# Remodeling a minibinder against Maeo_0668

The starting design is an 84-residue minibinder that sits against the C-terminal end of its target, the UPF0254 protein Maeo_0668 from Methanococcus aeolicus.

Target sequence: MITVATAECFTLGKIGTTIHKIASGYEECKNHRYYNIINGNVKIISSSFIPSIEGAEKLLNLGAPLPKCDYEYSYSKAYTEKNDLKVAHILAKGLKNSLNCNIAIATTAGVGRGGICIISDKNEYLFTTDIEGDLISKKNIIQRQKNGIDKTINKFVEILKKEYFL

Starting design: GRPSPGGDDASPAEQSEVVREVVELLRDYWRAKQAGRGEEFPNAVELSQEDVLQKARKLYTAARNLGDDELAAQVARFIAEVEA

This is the structural model for those sequences.
Amino acid sequence: MITVATAECFTLGKIGTTIHKIASGYEECKNHRYYNIINGNVKIISSSFIPSIEGAEKLLNLGAPLPKCDYEYSYSKAYTEKNDLKVAHILAKGLKNSLNCNIAIATTAGVGRGGICIISDKNEYLFTTDIEGDLISKKNIIQRQKNGIDKTINKFVEILKKEYFL
Amino acid sequence: GRPSPGGDDASPAEQSEVVREVVELLRDYWRAKQAGRGEEFPNAVELSQEDVLQKARKLYTAARNLGDDELAAQVARFIAEVEA
């Protein structure tokens, strides 16, 4: 059983909950293209939606300080794409430190394409969505979110197949 | 449209293609390892013969549940290869 943990910002916890529903065999997931790879093979040990720097720092055992925000408004954080990638990596490492899971997934996106990190037992993967978005001006937020969820789940399954033979 | 949580719904045939990919990866891994070429899979977890058989039997069940008799036969032949 491959253990998985997630720390999600812009994807709203949907990666972790989607993987959990497939893994545990929810009836509405039985036709999912990845059902036979994920169902009965994966356990989500924690799925977290963490929309703030403060929350991440208090809940996770981070191995490095998070970058200074590039934009601040209200209580929200916002980073450039370069810093989103750094933050995603730090968050995924924090999950591994805190939970000792096989696979950790972290997502965040401010201004740009966002950052997504997946850390497995053998590799680290750092990538963006395909959609330029802007949290400040509210440009393409839903489109970027959907693309990020799909792209992350596709990469997660590729890792299961190639590294774990599932 | 392909509505589903975080991905696409797929026909049994489309689901079989995903399973077939794993069957072929596992077979290629086993054959490479048996030929002393395990370094071709440097990023994969290490599997014992028993681990390979357990994964193959699960893939056989998946192929049968999808109604893909050709894939199930392929997996059965692979299981026999590993057991030999």
């Amino acid at each position: 059983m491959i253990t998985v943990a997630t720390a999600e910002c812009f994807t709203l916890g949907k990666i972790g909950t989607t993987i959990h529903k497939i893994a545990s065999g929810y009836e509405e997931c039985k036709n999912h293209r990845y059902y036979n790879i994920i169902n009965g093979n994966v356990k989500i040990i924690s799925s977290s939606f963490i929309p703030s720097i403060e929350g991440a720092e208090k809940l996770l055992n981070l191995g490095a300080p998070l970058p200074k925000c590039d934009y601040e408004y209200s209580y929200s954080k916002a980073y450039t794409e370069k810093n989103d990638l750094k933050v995603a990596h730090i968050l995924a490492k924090g999950l591994k430190n805190s939970l000792n899971c096989n696979i950790a997934i972290a997502t965040t996106a401010g201004v740009g394409r966002g950052g997504i990190c997946i850390i497995s037992d053998k590799n680290e993967y750092l990538f963006t969505t395909d959609i330029e978005g802007d949290l400040i001006s509210k440009k393409n937020i839903i489109q970027r979110q959907k693309n990020g969820i799909d792209k992350t789940i596709n990469k997660f399954v590729e890792i299961l197949k190639k590294e774990y033979f599932l | 449209g392909r509505p589903s949580p975080g991905g696409d719904d797929a026909s049994p045939a489309e689901q079989s293609e995903v399973v077939r990919e794993v069957v072929e990866l596992l077979r290629d891994y086993w054959r490479a390892k048996q030929a002393g070429r395990g370094e071709e899979f440097p990023n994969a977890v290490e599997l014992s013969q028993e681990d390979v058989l357990q994964k193959a039997r699960k893939l056989y069940t998946a192929a049968r549940n999808l109604g893909d008799d050709e894939l199930a036969a392929q997996v059965a032949r692979f299981i026999a290869e590993v057991e030999a």

The binder's N-terminal loop pairs with the backbone of target Asn31 and Arg33, and its helix 1 runs past target Asn36, Ile37 and Lys161. Both helices and their connecting loop gather around target Phe165, while that loop also bonds to the backbone of target Glu163.

All structures and effects on binding here are computed estimates, untested by experiment. Each mutant is made from the current lead, the best design so far. Residues belong to the binder unless marked as the target's.

## Gly1→Ser, Asp9→Phe, Val45→Ile

Gly1 has no stable contact, Asp9 touches target Asn31, and Val45, in the connecting loop, bonds to target Glu163 and rests against target Tyr164. Were the binder to take on these mutations, the predicted result would be slightly improved binding. The mutant becomes the current lead.

All three positions keep the same partners. The larger nonpolar side chains may cover them a little better, though no single mutation can be credited.

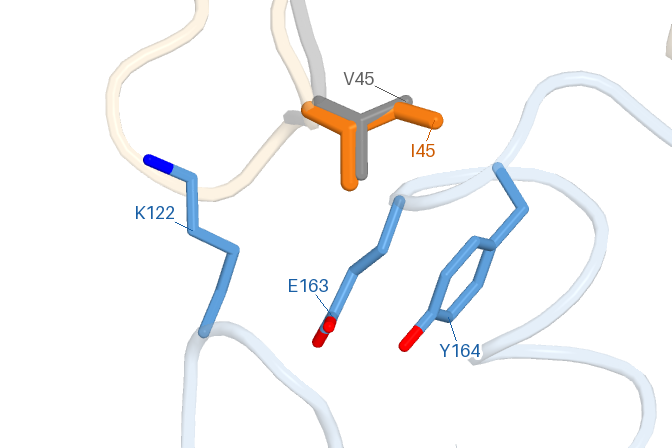
Val45→Ile beside target Lys122, Glu163 and Tyr164, with the old side chain gray, the new one orange and target residues blue. In every panel, a dashed line is a polar contact in that particular model; only those that persist from model to model count as bonds in the text.

## Arg2→Tyr, Ala10→Trp, Leu25→Arg

Arg2 is free of the target, Ala10 lies against target Asn31 and Arg33, and Leu25 in helix 1 meets target Lys161 and Lys162. Given these mutations, the binder is expected to bind far worse.

No reliable bound arrangement emerges. Arginine may be repelled by the two lysines, and tryptophan may crowd the backbone pairing.

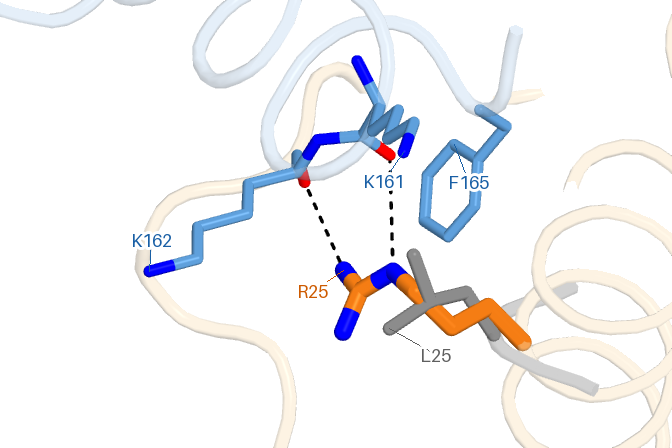
Leu25→Arg with target Lys161, Lys162 and Phe165.

## Ser1→Gly, Phe9→Asp, Ala44→Gln

Ser1 has no partner, Phe9 touches target Asn31, and Ala44 nestles against target Glu163 and Phe165. Versus the current lead, this mutant is predicted to bind far worse.

Gln44 adds a hydrogen bond to the backbone of target Lys162, but Glu21 and Leu25 stop leaning on target Lys161. Since the two reversions undo part of only a slight gain, glutamine is the main suspect, perhaps nudging helix 1 aside.

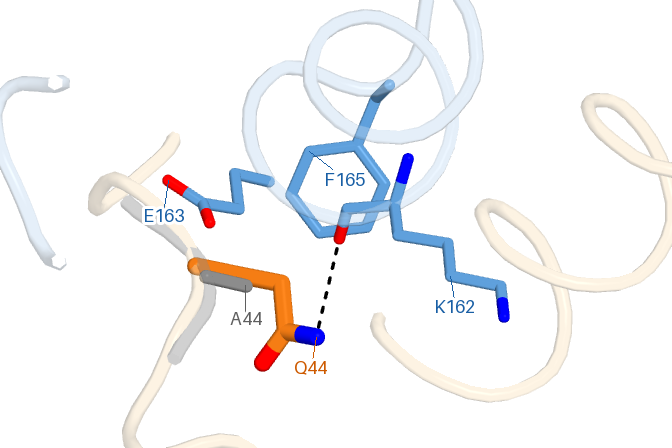
Ala44→Gln with target Lys162, Glu163 and Phe165.

## Leu25→Asp, Ala44→Gln, Lys58→Gln

Leu25 and Ala44 cover the target's C-terminal stretch, while Lys58 in helix 2 hydrogen-bonds to target Asn41. Our calculations indicate that these mutations strongly disfavor complex formation.

The binder's placement becomes uncertain. Losing leucine's nonpolar surface and lysine's reach may compound any crowding at position 44.

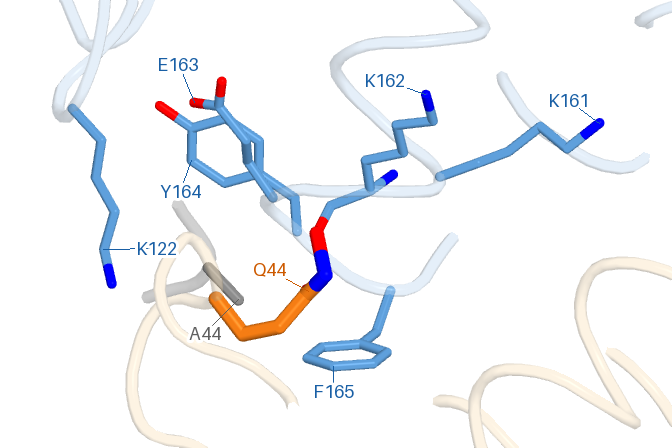
Ala44→Gln with target Lys122 and Lys161 through Phe165.

## Val18→Ile, Lys55→Arg

Val18 in helix 1 touches target Ile37. Lys55 in helix 2 bonds to the backbone of target Tyr164 and lies along target Phe165. Of the two designs, the better predicted binder is the current lead.

Ile18 additionally reaches target Arg33, and Arg55 target Leu166, while Leu25 loses target Lys162. Extra bulk at position 18 may shift helix 1, but the two effects cannot be separated.

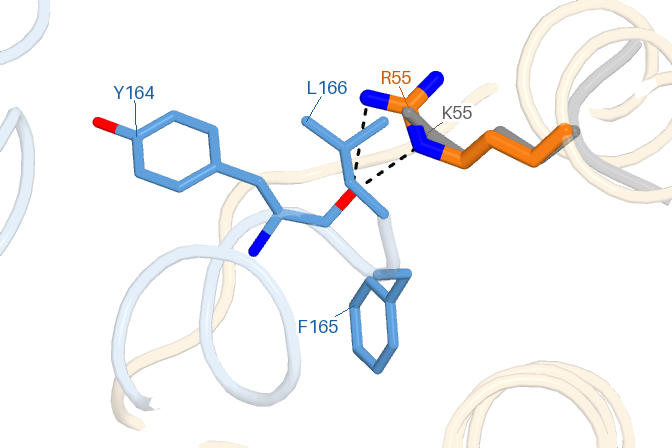
Lys55→Arg with target Tyr164, Phe165 and Leu166.

## Arg2→Gln, Val22→Glu, Leu25→Lys

Arg2 has no partner, Val22 in helix 1 fits among target Lys161, Phe165 and Leu166, and Leu25 meets target Lys161 and Lys162. For predicted binding, this set is severely detrimental.

The model cannot place the binder reliably. Burying glutamate among nonpolar groups is probably costly, as is setting lysine beside two others.

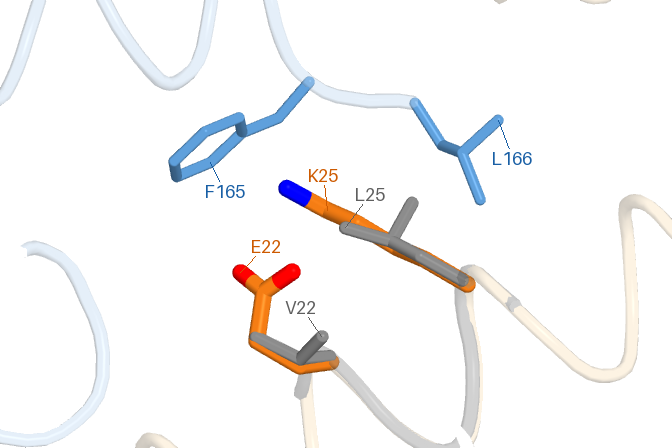
Val22→Glu and Leu25→Lys, with the two binders superimposed, near target Phe165 and Leu166.

## Val18→Leu, Val19→Leu, Ala62→Gln

Val18 contacts target Ile37, and Val19 contacts target Asn36, which Ala62 only grazes. Were the binder to adopt these larger side chains, the expected result would be a large loss of binding.

Gln62 bonds to the backbone of target Asn36, but Leu19 disengages and Leu18 trades target Ile37 for target Arg33 and Tyr34. Compact residues may seat the helices better here.

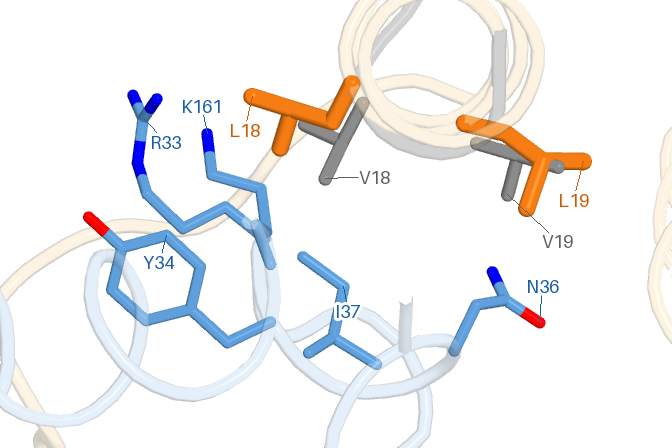
Val18→Leu and Val19→Leu with target Arg33, Tyr34, Asn36, Ile37 and Lys161.

## Asn43→His, Leu47→Trp

In the connecting loop, Asn43 hydrogen-bonds to target Asn123 and Leu47 touches target Phe165. If given this pair, the binder is predicted to bind worse.

His43 bonds to target Asn123 through its backbone, and Trp47 adds contacts with target Glu163 and Tyr164. However, Phe41 leaves target Phe165 and Leu25 leaves target Lys162, suggesting that the new bulk displaces neighbors.

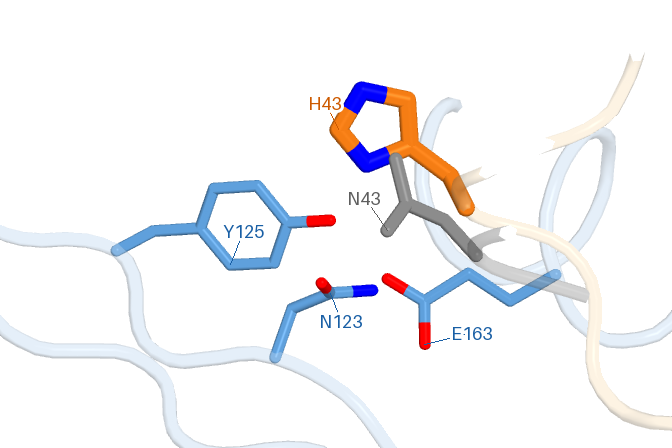
Asn43→His with target Asn123, Tyr125 and Glu163.

## Asn43→Gln, Lys55→Leu

Asn43 engages target Asn123, and Lys55 engages target Tyr164 and Phe165. Versus the current lead, the mutant is computed to bind far worse.

No dependable complex appears. Leucine cannot replace lysine's hydrogen bond to the target backbone, a plausible cause, although Gln43 may contribute.

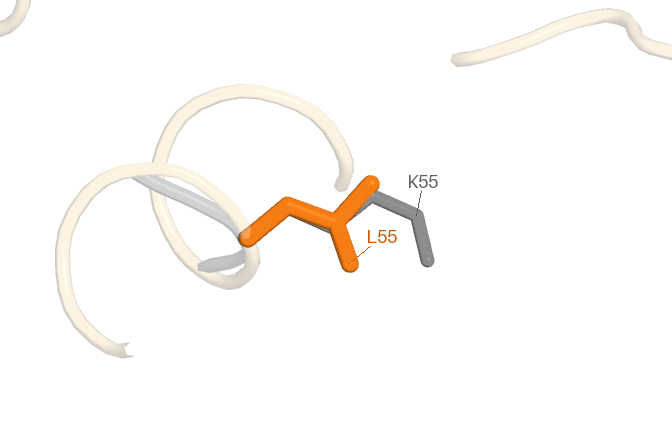
Lys55→Leu, with the two binders superimposed and no target residue near enough to draw.

## Arg2→Asp, Leu26→Met, Leu47→Trp

Arg2 makes no lasting contact, whereas both leucines press against target Phe165. Our calculations indicate that this combination strongly disfavors the complex.

The binding geometry is left unresolved. Reshaping two sides of the pocket for target Phe165 may spoil its fit.

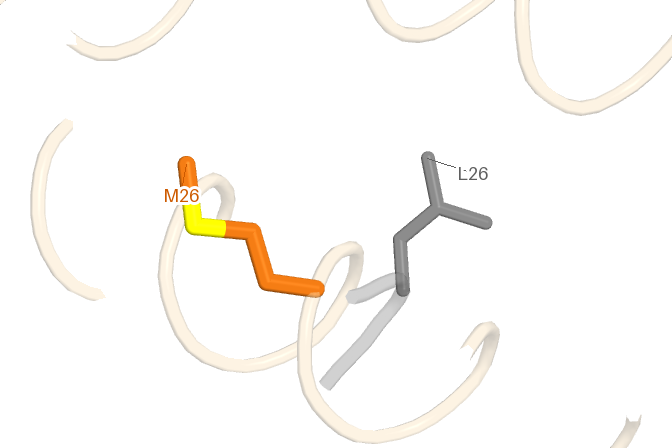
Leu26→Met, with the two binders superimposed and no target residue within drawing range.

## Ser1→Gly, Phe9→Tyr

Ser1 is unengaged, and Phe9 rests on target Asn31. Between this mutant and the current lead, the better predicted binder is the lead, by far.

The mutant finds no convincing position. The contacts do not explain so large an effect from such small changes.

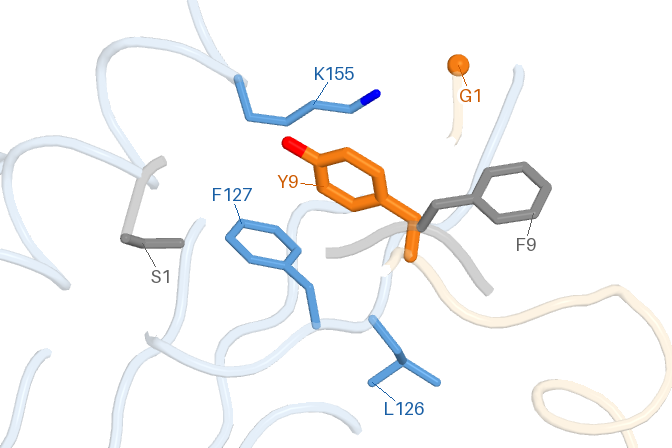
Phe9→Tyr and Ser1→Gly, with the two binders superimposed, near target Leu126, Phe127 and Lys155.

## Asp8→Pro, Leu25→Tyr, Leu59→Phe

Asp8 touches target His32 and pairs with the backbone of target Arg33. Leu25 meets target Lys161 and Lys162, and Leu59 in helix 2 has no stable partner. For predicted binding, these mutations are beneficial, and all three pass into the current lead.

Tyr25 keeps both lysine contacts, reaches target Phe165 and bonds to the backbone of target Lys162. Phe59 reaches target Leu166, while Pro8 only brushes the target. The rings plausibly enclose the target's nonpolar tail more fully, and proline may stiffen the loop.

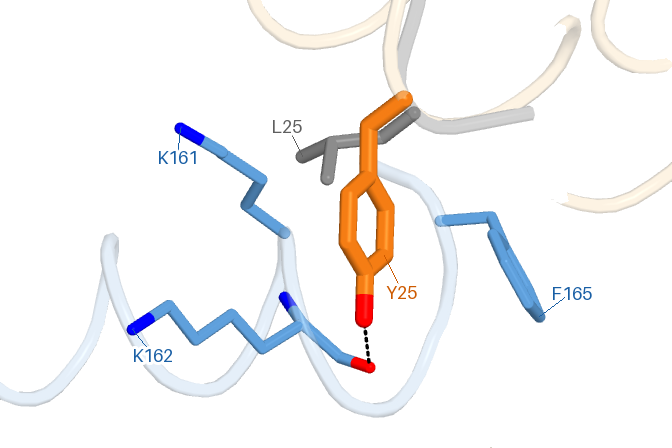
Leu25→Tyr with target Lys161, Lys162 and Phe165.

## Val19→His, Tyr25→Trp, Lys58→Gln

Val19 touches target Asn36, Tyr25 spans target Lys161, Lys162 and Phe165, and Lys58 bonds to target Gly40 and Asn41. Were the binder to take on this set, the modeled result would be a large loss of binding.

Its position on the target becomes doubtful. The bigger side chains may not fit, and glutamine may fail to keep lysine's hydrogen bonds.

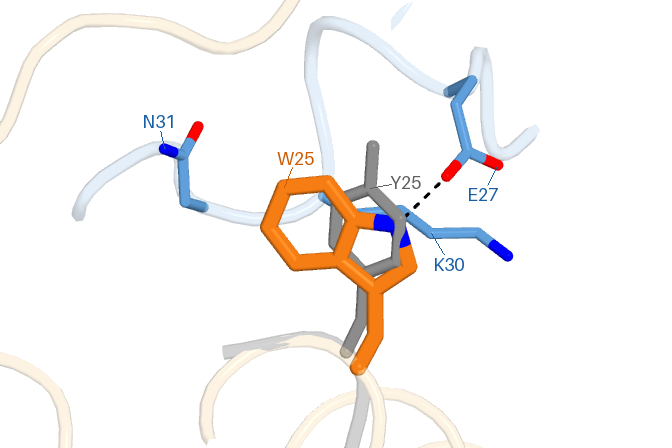
Tyr25→Trp, with the two binders superimposed, near target Glu27, Lys30 and Asn31.

## Tyr25→Leu, Ile45→Pro, Phe59→Leu

Tyr25 and Phe59 flank the target's tail, and Ile45 pairs with the backbone of target Glu163. If the binder receives these mutations, it is expected to bind far worse.

Leu25 lacks tyrosine's hydrogen bond, Leu59 no longer reaches target Leu166, and Pro45, which has no amide hydrogen, loses the backbone pairing. Each loss may contribute.

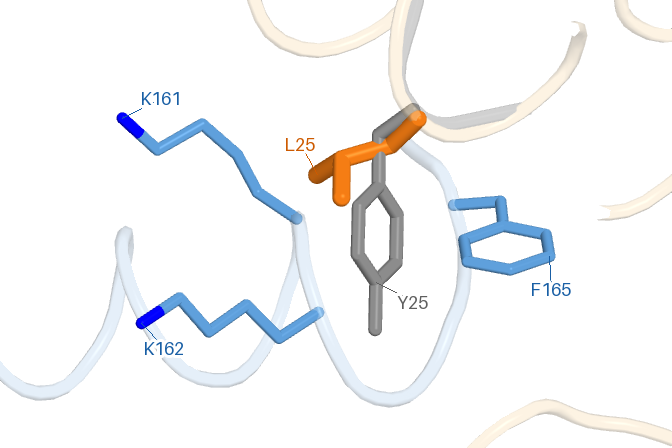
Tyr25→Leu with target Lys161, Lys162 and Phe165.

## Asp51→Glu, Lys55→Arg

In helix 2, Asp51 has no lasting contact, while Lys55 engages target Tyr164 and Phe165. Versus the current lead, this mutant is predicted to bind better, and it takes over as lead.

Arg55 preserves the hydrogen bond to target Tyr164 and adds target Leu166. Glu51 stays off the target but may stabilize the helix. Arginine fared worse earlier alongside Ile18, so either that partner was responsible or arginine's value depends on its surroundings.

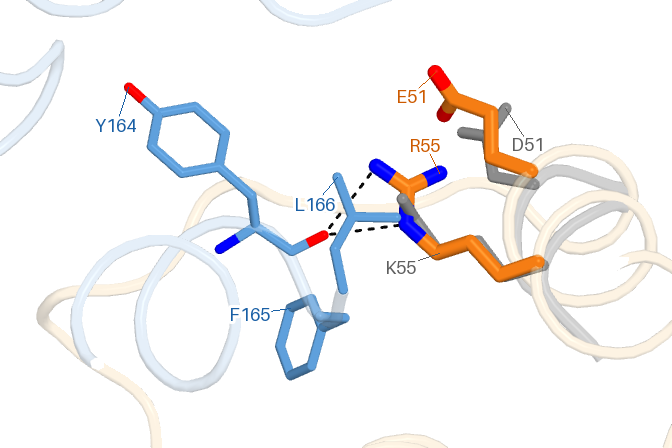
Lys55→Arg and Asp51→Glu with target Tyr164, Phe165 and Leu166.

## Val18→Glu, Tyr25→Asn, Ala44→His

Val18 now touches target Tyr34 and Ile37, Tyr25 covers target Lys161, Lys162 and Phe165, and Ala44 meets target Glu163 and Phe165. Our calculations indicate that these mutations disfavor complex formation.

Glu18 forms salt bridges with target Arg33 and Lys161, and His44 keeps alanine's partners, but Asn25 hardly reaches the target. The new charge pairs apparently cannot offset the lost ring, the bulk at position 44 or glutamate's own cost in shedding water.

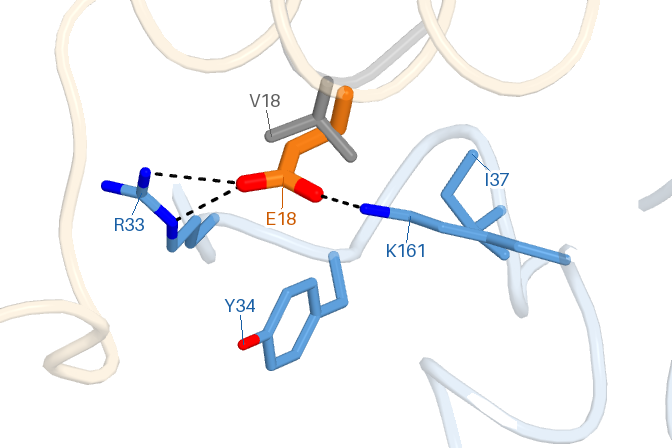
Val18→Glu with target Arg33, Tyr34, Ile37 and Lys161.

## Val22→Phe, Ile45→Arg

Val22 sits among target Ile37, Lys161 and Leu166, and Ile45 lies along target Glu163 and Tyr164. Of the two designs, the current lead is expected to bind better.

Phe22 adds target Val157 and Arg45 forms a salt bridge with target Asp121, but Glu21 loses its bridge to target Lys161 and Gln15 its bond to target Asn36. The ring may wedge helix 1 out of position.

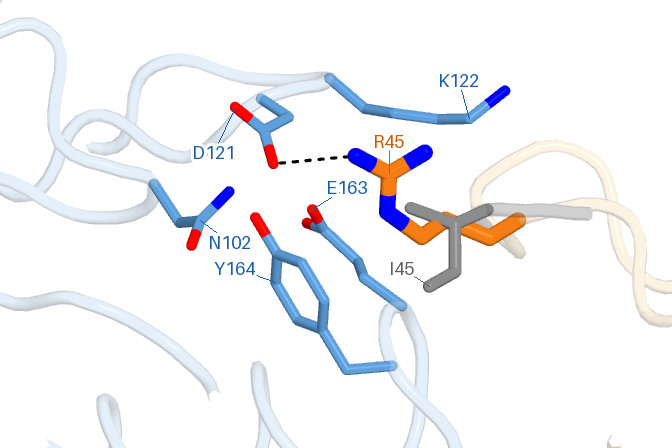
Ile45→Arg with target Asn102, Asp121, Lys122, Glu163 and Tyr164.

## Val22→Gln, Asn43→Tyr, Ile45→Lys

Val22 and Ile45 start from those same contacts, while Asn43 skims target Lys122, Asn123 and Glu163. For modeled binding, this trio is strongly detrimental.

Gln22 bonds to the target backbone but gives up target Ile37. Tyr43 engages target Asn123, and Lys45 retains isoleucine's partners. The added hydrogen bonds probably repay little of the lost nonpolar burial.

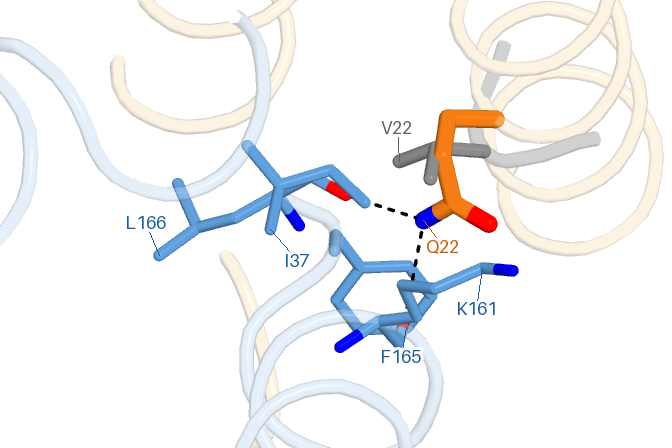
Val22→Gln with target Ile37, Lys161, Phe165 and Leu166.

## Pro8→Asp, Ala44→Gln

In this lead, Pro8 touches target His32 and pairs with target Arg33, while Ala44 meets target Glu163 and Phe165. Were the binder to take on both mutations, the predicted result would be much weaker binding.

Asp8 gains a salt bridge with target Arg33, and Gln44 again bonds to the backbone of target Lys162. Once more, position 25 loses target Lys161, which points toward glutamine without isolating it.

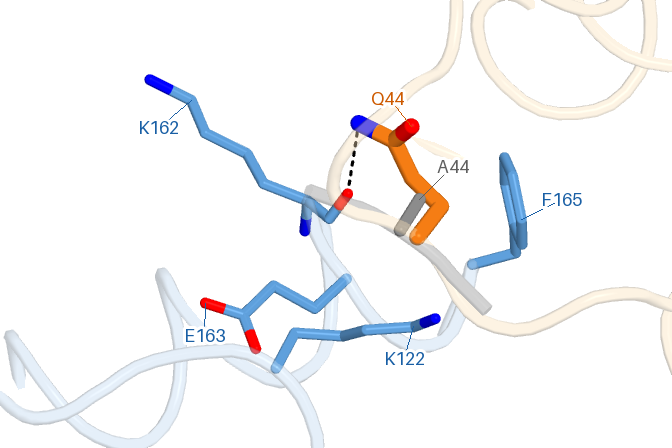
Ala44→Gln with target Lys122, Lys162, Glu163 and Phe165.

## The resulting design

The best design carries Gly1→Ser, Asp8→Pro, Asp9→Phe, Leu25→Tyr, Val45→Ile, Asp51→Glu, Lys55→Arg and Leu59→Phe. It is predicted to bind far better than the start, with a confidently modeled interface.

Final sequence: SRPSPGGPFASPAEQSEVVREVVEYLRDYWRAKQAGRGEEFPNAIELSQEEVLQRARKFYTAARNLGDDELAAQVARFIAEVEA

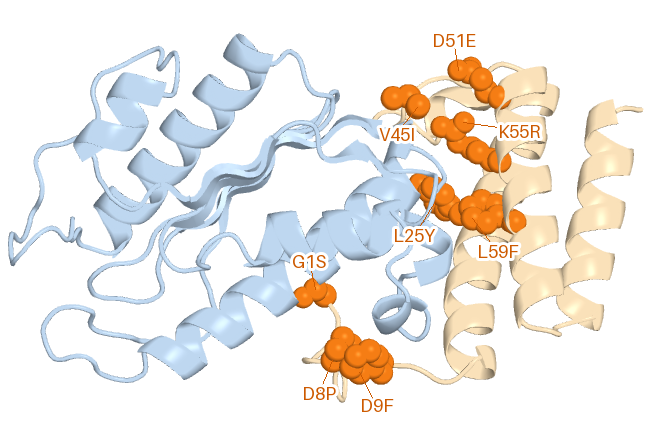
The final complex, with the target pale blue, the binder pale orange and side chains that differ from the start as orange spheres.

## What this target wants

The predictions favor a nonpolar enclosure for target Phe165 and Leu166, built from Val22, Tyr25, Leu26, Tyr29, Phe41, Ala44, Leu47 and Phe59. They favor tyrosine at 25 and phenylalanine at 59, compact valines at 18, 19 and 22, and alanine at 44.

Around that core, the favored design keeps backbone pairing through Pro8, Ala10 and Ile45, with Phe9 against target Asn31 and His32. Long, basic side chains at 55 and 58 donate hydrogen bonds, Gln15 bonds to target Asn36, and Glu21 pairs with target Lys161.

The predictions argue against charged or small polar residues at 22 and 25, tryptophan at 25 or 47, extra bulk at 18, 22 or 44, and proline at 45. New salt bridges and hydrogen bonds repeatedly fail to improve predicted binding when existing contacts are disturbed. Because every mutant combines several mutations, these preferences for individual positions remain inferences.